User: The target is a GRAM domain-containing protein from an unclassified Synechococcus: MQTKLEAGEAILRKSPANHQRGIEAVGGRLYLTQQRLIFEAHAFNVQTGATVVPLPSITALRKDWTLLFGAIPVFPNCLVVSSQAGEDNRFTLFRRTPWIEEIQKLKGMT

The starting design is an antibody Fv: VH: QVQLVQSGAEVKKPGSSVKVSCKAFGGSISNYLVSWVRQAPGQGLEWMGRIIPIYDHANYAQKFQGRVTLIADKSTNTAYMELSSLRSEDTAVYYCAGLDIMNMKNPKEIWGQGTMVTVSS VL: DIQMTQSPSSLSASVGDRVTITCRASQGIKYALAWYQQKPEKAPKSLIYAAFKLQSGVPSRFSGSGSGTDFTLTISSLQPEDFATYYCQQYLGNRSTFGGGTKVEIK

The two are predicted to dock like this:
């Protein structure tokens, strides 16, 4: 993991994932911490920075289909993360439910 | 490579149903998104619907909702399109087309040869 | 369903001509547009997907452009084998729609 964590921040969950970037699906890893979701693309990508979604900014989580070419629903394995002022982030994951439950728990802390 | 081979031409009476088959050779139908497209004589292409065989998940054009049923039979490696309540305007060549969804980077689209369905009394 | 208006419905051209065919969607479809070529009594052949990406094996004289609602197929220098009917197809989401087609004929 190349993203620098804050003091006291720990990785709670990680998984191989694809991130939908326009018409392309970019392979990488998705990480969950107490503060944020972090997606890091594998090497040889045009973009080198991580995609970071702060947990407080998340307004919705839903299951959806992964989109071929950003358009055609082909696999029912997408986690959609909606944020306050940004575009939705679409991640292809092996198992979405554990991610949704853990993010909701962290946001509620109840 | 993978080929889609369709069933032969059919002549049908109005009010009946037709079931066109589309068999995959050289690969598994489960690797594909299978679309059905028809073309009436001298007319353009008309999208009817598609099915994802691995999930048995189909979507239909609004015009055909309720009359068309798409089926995938993984055991025989064959997709089917069934169109009911046939009318003379359903006379067309019916194509199946497969899009390889297991190779998301270099997806290839393959087409069956077409099946002529003639609806006349 | 999203309607696709393709124009012109036919055109006549000579070998070497630059040919432009357009499609307009009734609502925004982002880049979810494909172009097909069809010759008489043959199945369609995919030329372009994602509005601008050439399918493997398609000559570079074919190009696509546009996004949202307005799309263009261009043949930079028409060849004898390019006389055919061309279709656009929108594929955003669960349902797809073809345009009405453009027949490109020899002048």
């Amino acid at each position: 993991m190349q993203t620098k964590l804050e003091a006291g921040e720990a990785i709670l969950r990680k998984s191989p994932a694809n991130h939908q970037r326009g018409i392309e699906a970019v392979g990488g890893r998705l990480y969950l911490t107490q503060q944020r979701l972090i997606f890091e693309a594998h090497a040889f990508n045009v973009q080198t920075g991580a995609t970071v979604v702060p947990l407080p900014s998340i307004t919705a989580l839903r299951k959806d289909w992964t989109l071929l070419f950003g358009a055609i629903p082909v696999f029912p394995n997408c986690l959609v993360v909606s944020s306050q002022a940004g575009e939705d982030n679409r991640f292809t994951l092996f198992r979405r439910t554990p991610w949704i439950e853990e993010i909701q728990k962290l946001k509620g802390m109840t | 490579q993978v080929q889609l081979v369709q069933s032969g031409a059919e002549v049908k009476k109005p009010g009946s149903s037709v079931k066109v088959s589309c068999k995959a050779f050289g690969g598994s139908i489960s690797n594909y998104l299978v679309s059905w497209v028809r073309q009436a004589p001298g007319q353009g292409l008309e999208w009817m619907g598609r099915i994802i065989p691995i999930y048995d998940h189909a979507n239909y054009a609004q015009k055909f909702q309720g009359r068309v049923t798409l089926i995938a039979d993984k055991s025989t490696n064959t997709a089917y399109m069934e169109l009911s309540s046939l009318r003379s305007e359903d006379t067309a060549v019916y194509y199946c087309a497969g899009l390889d969804i297991m190779n998301m980077k270099n997806p290839k689209e393959i087409w069956g040869q077409g099946t002529m369905v003639t609806v006349s009394s | 369903d999203i309607q696709m208006t393709q124009s012109p419905s036919s055109l006549s051209a000579s070998v070497g001509d630059r040919v432009t065919i357009t499609c307009r969607a009734s609502q925004g479809i982002k880049y979810a547009l494909a172009w097909y070529q069809q010759k008489p009594e043959k199945a369609p052949k995919s030329l372009i997907y994602a509005a601008f990406k050439l399918q493997s094996g398609v000559p570079s004289r074919f190009s696509g452009s546009g996004s949202g609602t307005d799309f263009t197929l261009t043949i930079s220098s028409l060849q004898p084998e390019d006389f055919a009917t061309y279709y656009c197809q929108q594929y955003l989401g669960n349902r797809s729609t073809f345009g009405g087609g453009t027949k490109v004929e020899i002048k």

How does it sit?

Advisor: All structures and outcomes here are computed, and none has been checked by experiment. H: and L: mark the binder's heavy and light chains, numbered sequentially along each; target residues have no prefix.

The Fv covers a largely hydrophobic patch of strands and loops. In CDR-H2, H:I52 meets V74, H:Y55 lies against W65, F75 and P76, and H:H57 touches W65. In CDR-H3, H:L99, H:I101, H:M102, H:M104 and H:P107 together cover L68, F69, V74 and F75. Framework residue L:Y49 also meets F69, CDR-L2 gathers around I23, and CDR-L3 rests on A71 and I72.

User: The first step is L:G93R, at a CDR-L3 glycine whose backbone hydrogen-bonds to that of A71. Is it predicted to improve on the start?

Advisor: Yes, an improvement, making it the incumbent, the best design so far and the base for further changes. The arginine keeps the hydrogen bond, leans on L67 and forms a salt bridge with D64. Those additions probably outweigh the like charge of nearby R90.

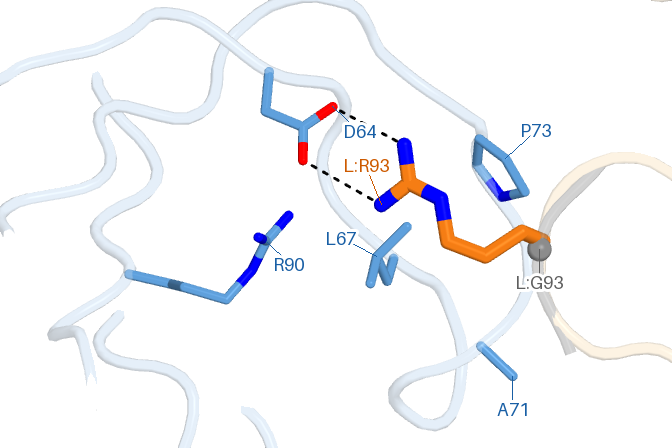
L:G93R, with the old side chain gray, the new one orange, and target residues D64, L67, A71, P73 and R90 blue. Here and below, any dashes link polar atoms that lie close in one sampled model; the text goes by what most predictions agree on, which may be fewer bonds.

User: Next door, L:L92 rests on A71. Claim: L:L92F is a better predicted binder than the incumbent. Agree or disagree?

Advisor: Disagree; it is predicted to bind far worse. Despite its size, phenylalanine only grazes A71, suggesting that a flat ring fits here less well than branched leucine.

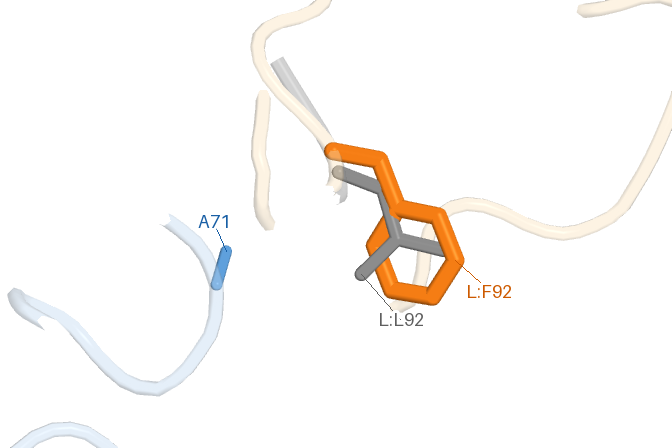
L:L92F beside target residue A71.

User: H:Y55 lies against W65, F75 and P76. Is predicted binding preserved, improved or reduced following H:Y55R?

Advisor: Greatly reduced. Arginine keeps only W65, and new contacts from H:L99 to F69 and H:M104 to T66 do not compensate. A flexible, charged side chain seems a poor substitute for tyrosine among these rings.

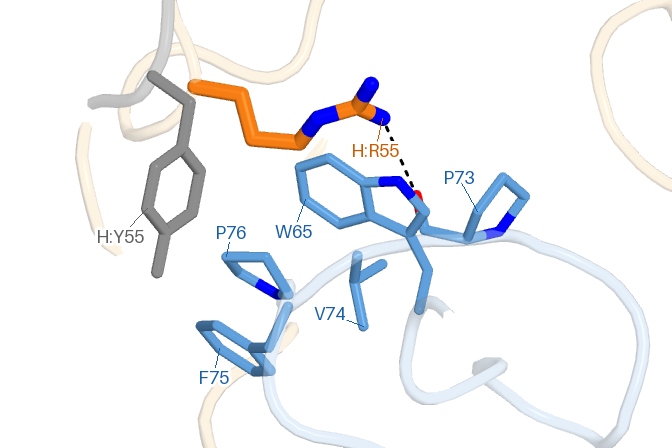
H:Y55R with target residues W65, F75 and P76.

User: In what direction, if any, would H:Y55F with L:L92S move modelled binding? These alter the same tyrosine and the leucine on A71.

Advisor: Sharply downward. Phenylalanine retains the tyrosine's partners, while serine hardly reaches A71. That points to lost leucine packing, though the missing tyrosine hydroxyl may also matter.

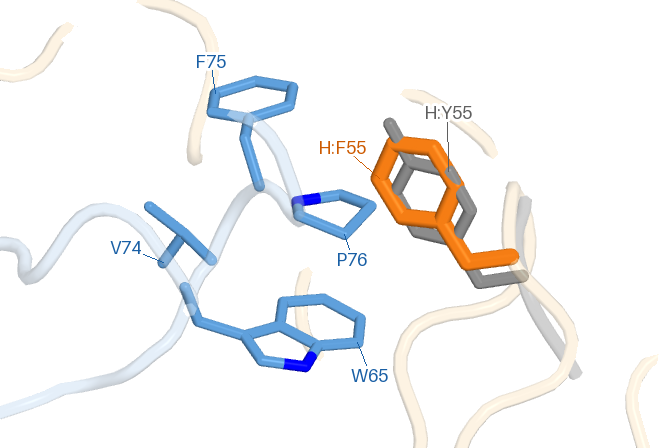
H:Y55F with target residues W65, V74, F75 and P76.

User: H:I101 sits on V74 and F75, and L:Y31 in CDR-L1 brushes I23. Does H:I101V with L:Y31R make a weaker predicted binder?

Advisor: Yes, weaker. Valine only skims V74 and F75, and arginine finds no stable partner. H:L33 gains V74, but H:M102 loses F75 and L:F52 loses I23. Thinner hydrophobic packing is a plausible cause, with neither change tested alone.

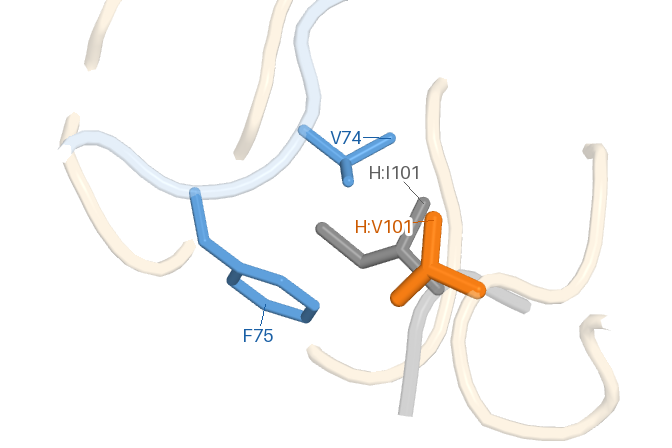
H:I101V beside target residues V74 and F75.

User: H:R50 in CDR-H2 grazes I72 and P73, and H:M102 contacts F75. Is H:R50V with H:M102F predicted to improve on the incumbent?

Advisor: No, a large setback. The binder cannot be placed reliably on the target, so there are no new contacts to explain the result.

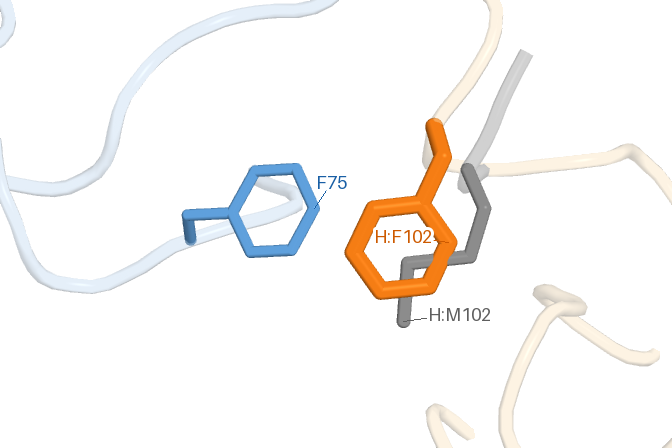
H:M102F beside target residue F75.

User: H:M102 meets F75, while L:K53 in CDR-L2 touches I23 and forms a salt bridge with E24. Claim: H:M102Y with L:K53W improves predicted binding. Agree or disagree?

Advisor: Disagree; modelled binding is worse. Tyrosine keeps F75 and tryptophan keeps I23, but the salt bridge disappears and L:F52 slips off I23. Those losses may be responsible, although the tyrosine could contribute.

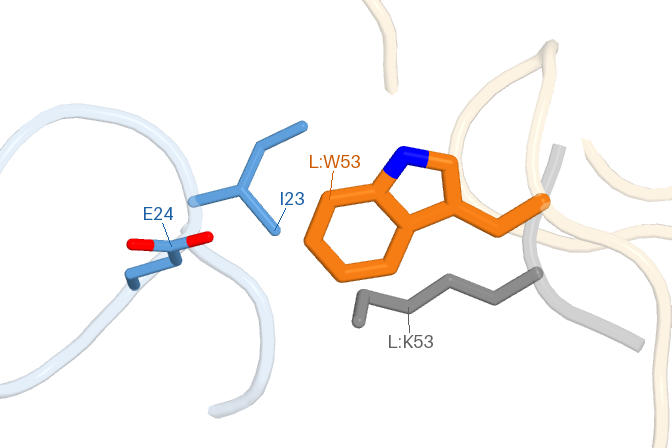
L:K53W with target residues I23 and E24.

User: H:M102F again replaces the methionine on F75, now with H:K108N, at a CDR-H3 lysine lacking any lasting target contact. Is expected binding preserved, improved or reduced?

Advisor: Improved, and both changes join L:G93R in the incumbent. Phenylalanine lies against F75 and asparagine has no regular partner, while L:Y49 loses F69 and L:F52 loses I23. Ring-on-ring packing may help, as may removing the lysine's charge. Since phenylalanine is tolerated here, H:R50V becomes the likelier cause of the earlier setback.

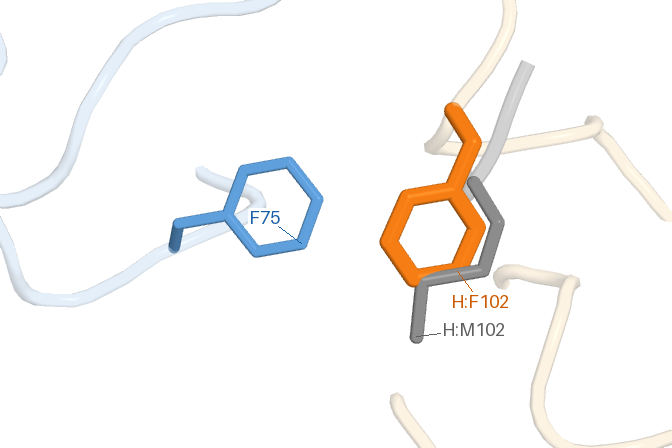
H:M102F with target residue F75.

User: H:R50 now rests on P73, and H:I101 still covers V74 and F75. Which way, if at all, would H:R50I with H:I101L move predicted binding?

Advisor: Far downward, with no trustworthy arrangement of the complex to inspect. Replacing H:R50 again accompanies a large drop, but leucine's different branching could also disturb the fit.

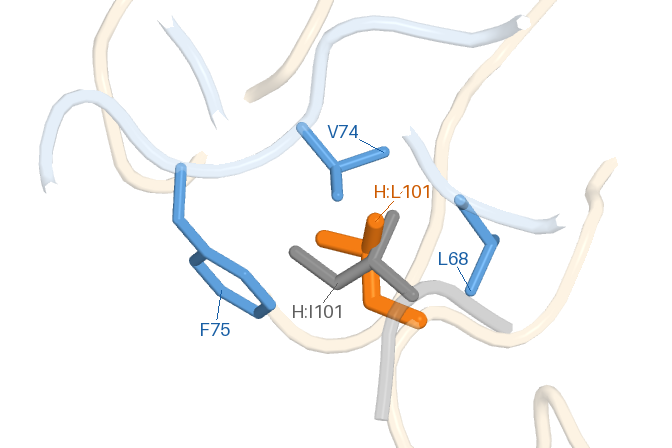
H:I101L laid onto the earlier design's pose, with target residues L68, V74 and F75.

User: L:A32 in CDR-L1 just reaches A71, and L:K53 leans on I23. Does L:A32K with L:K53T weaken computed binding?

Advisor: Yes, greatly. The binder's placement is uncertain, so contacts offer no explanation. A long, charged lysine might not fit where alanine sits, but that is conjecture.

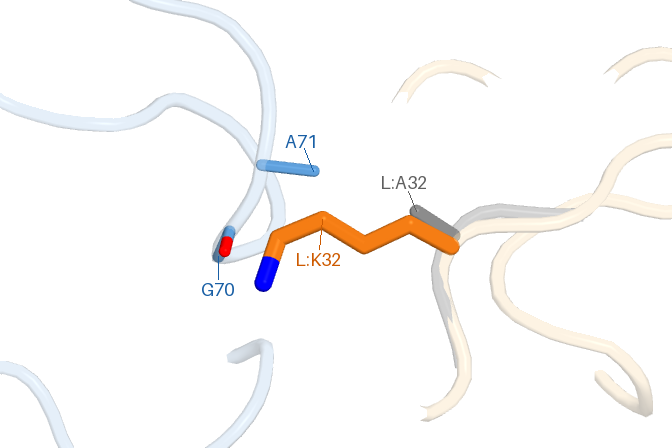
L:A32K laid onto the earlier design's pose, with target residues G70 and A71.

User: H:L33 in CDR-H1 skims I72, P73 and V74, and L:N94 in CDR-L3 brushes P73. Is H:L33R with L:N94L a predicted improvement?

Advisor: No, it fares far worse, and no dependable binding geometry emerges. Arginine beside this nonpolar stretch could be costly to bury, though its effect cannot be separated from the leucine's.

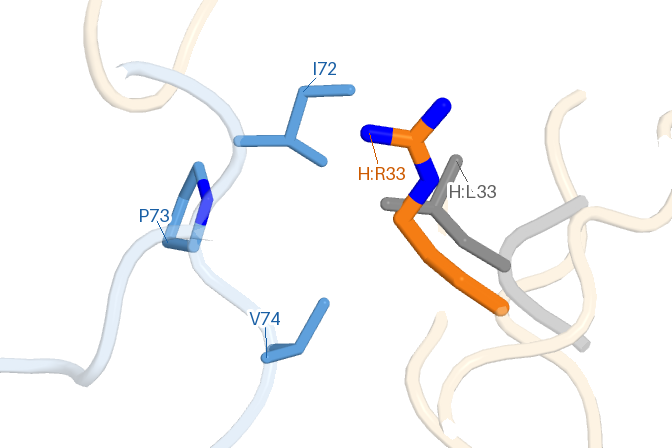
H:L33R with target residues I72, P73 and V74.

User: H:I52 contacts V74, and L:Y31 now has no consistent partner. Claim: H:I52L with L:Y31F is a better predicted binder. Agree or disagree?

Advisor: Agree, it is expected to bind better, and both changes enter the incumbent. Leucine reaches W65 as well as V74, phenylalanine makes no lasting contact, and L:R93 loses its packing against L67. Broader hydrophobic coverage by the leucine is the visible candidate, but L:Y31F could help indirectly.

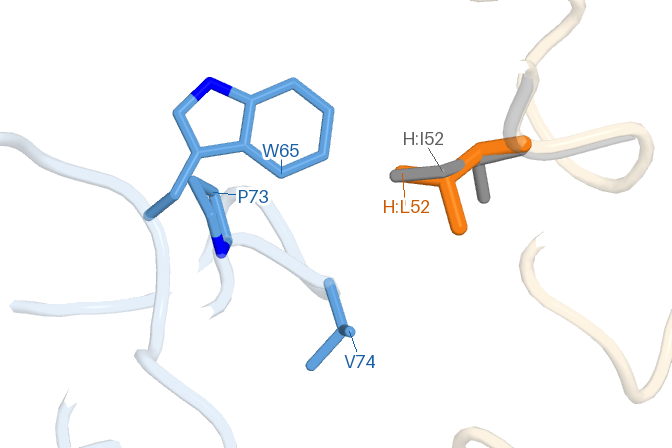
H:I52L with target residues W65, P73 and V74.

User: H:L99 sits against L68, and L:N94 grazes P73. Is modelled binding preserved, improved or reduced following H:L99Y with L:N94T?

Advisor: Reduced. Tyrosine covers both L68 and F69, threonine still grazes P73, and L:Y49 regains F69. The contacts do not explain the decline; touching more of the target need not mean fitting better.

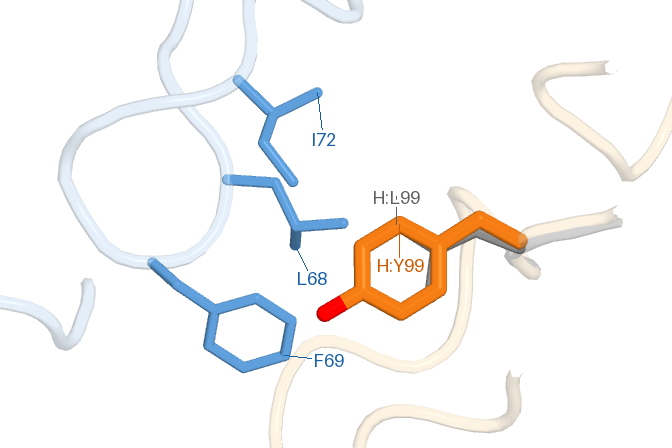
H:L99Y with target residues L68, F69 and I72.

User: L:Y91 in CDR-L3 spans A71 and I72. In what direction, if any, would L:Y91H move expected binding?

Advisor: Downward. Histidine holds I72 but gives up A71, while L:Y49 picks up F69. The smaller, more polar ring probably covers this nonpolar spot less well.

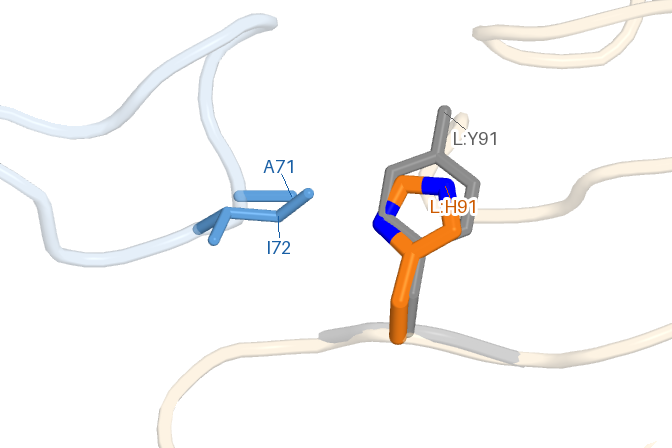
L:Y91H beside target residues A71 and I72.

User: H:H57 rests on W65, and H:D100 in CDR-H3 lightly touches L68. Does H:H57N with H:D100N make a weaker predicted binder?

Advisor: No, predicted binding is about unchanged, and the incumbent stays. H:N57 only brushes W65, H:N100 remains marginal at L68, H:L99 loses L68, and L:Y49 gains F69. Either the histidine's packing matters little or gains offset losses.

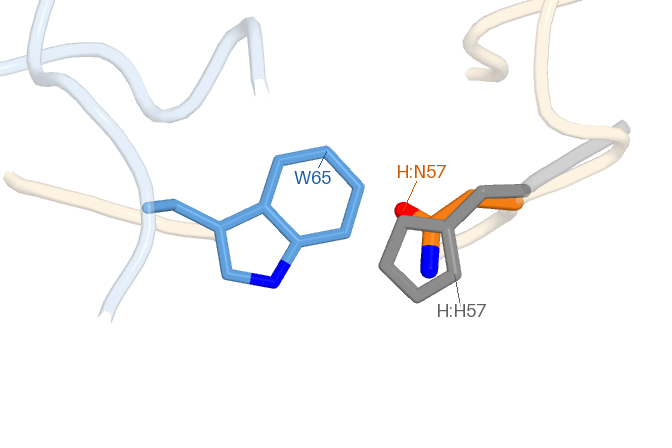
H:H57N beside target residue W65.

User: H:R50 now skims I72 and P73, and L:Y49 hardly reaches F69. Is H:R50E with L:Y49R predicted to beat the incumbent?

Advisor: No, it falls far behind. L:R49 lies against F69, but the glutamate has no stable target contact. H:R50 may support the surrounding loops in a way glutamate cannot, although placing a charge against F69 could also hurt.

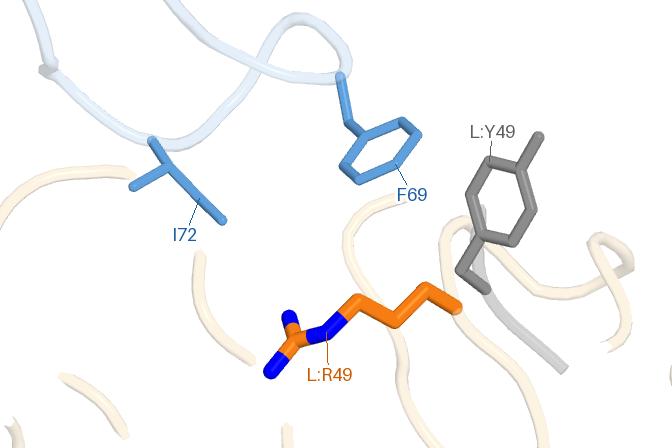
L:Y49R with target residues F69 and I72.

User: Which design is best overall?

Advisor: The incumbent carrying H:I52L, H:M102F, H:K108N, L:Y31F and L:G93R. It is predicted to bind far better than the start, with a confidently modelled interface.

Its sequence: VH: QVQLVQSGAEVKKPGSSVKVSCKAFGGSISNYLVSWVRQAPGQGLEWMGRILPIYDHANYAQKFQGRVTLIADKSTNTAYMELSSLRSEDTAVYYCAGLDIFNMKNPNEIWGQGTMVTVSS VL: DIQMTQSPSSLSASVGDRVTITCRASQGIKFALAWYQQKPEKAPKSLIYAAFKLQSGVPSRFSGSGSGTDFTLTISSLQPEDFATYYCQQYLRNRSTFGGGTKVEIK

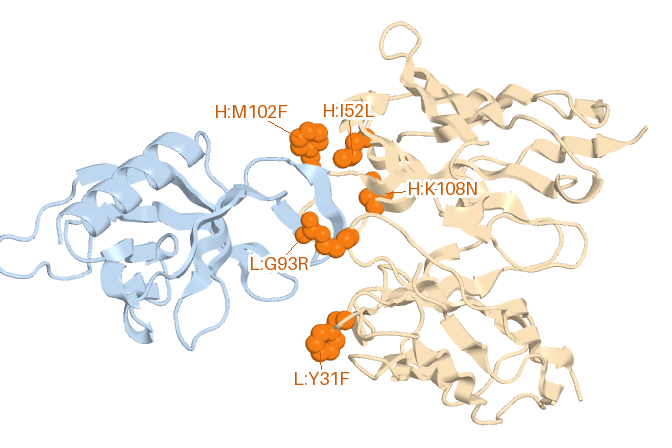
The whole final complex, with the target pale blue, the binder pale orange and side chains that differ from the start as orange spheres.

User: What does this target want from a binder?

Advisor: The predictions favor closely fitted hydrophobic side chains over W65, V74, F75 and P76: an aromatic ring at H:55, isoleucine at H:101, leucine at H:52 and phenylalanine at H:102, the last three supported only by paired changes. H:L99, H:M104 and H:P107 extend that coverage to L68 and F69, while H:57 appears more forgiving.

On the light chain, they favor tyrosine at L:91 and leucine at L:92 around A71 and I72, with CDR-L2 kept against I23. Arginine at L:93, pairing with D64 while retaining the backbone hydrogen bond to A71, is the only gain traced to a single change.

They disfavor arginine at H:55, phenylalanine at L:92 and histidine at L:91. Less directly, they argue against shrinking H:I101 or L:L92 and against adding positive charge beside nonpolar target residues at H:33, L:32 or L:49. They also favor keeping H:R50: its contacts are modest, yet every variant replacing it, always alongside another change, is predicted to bind far worse.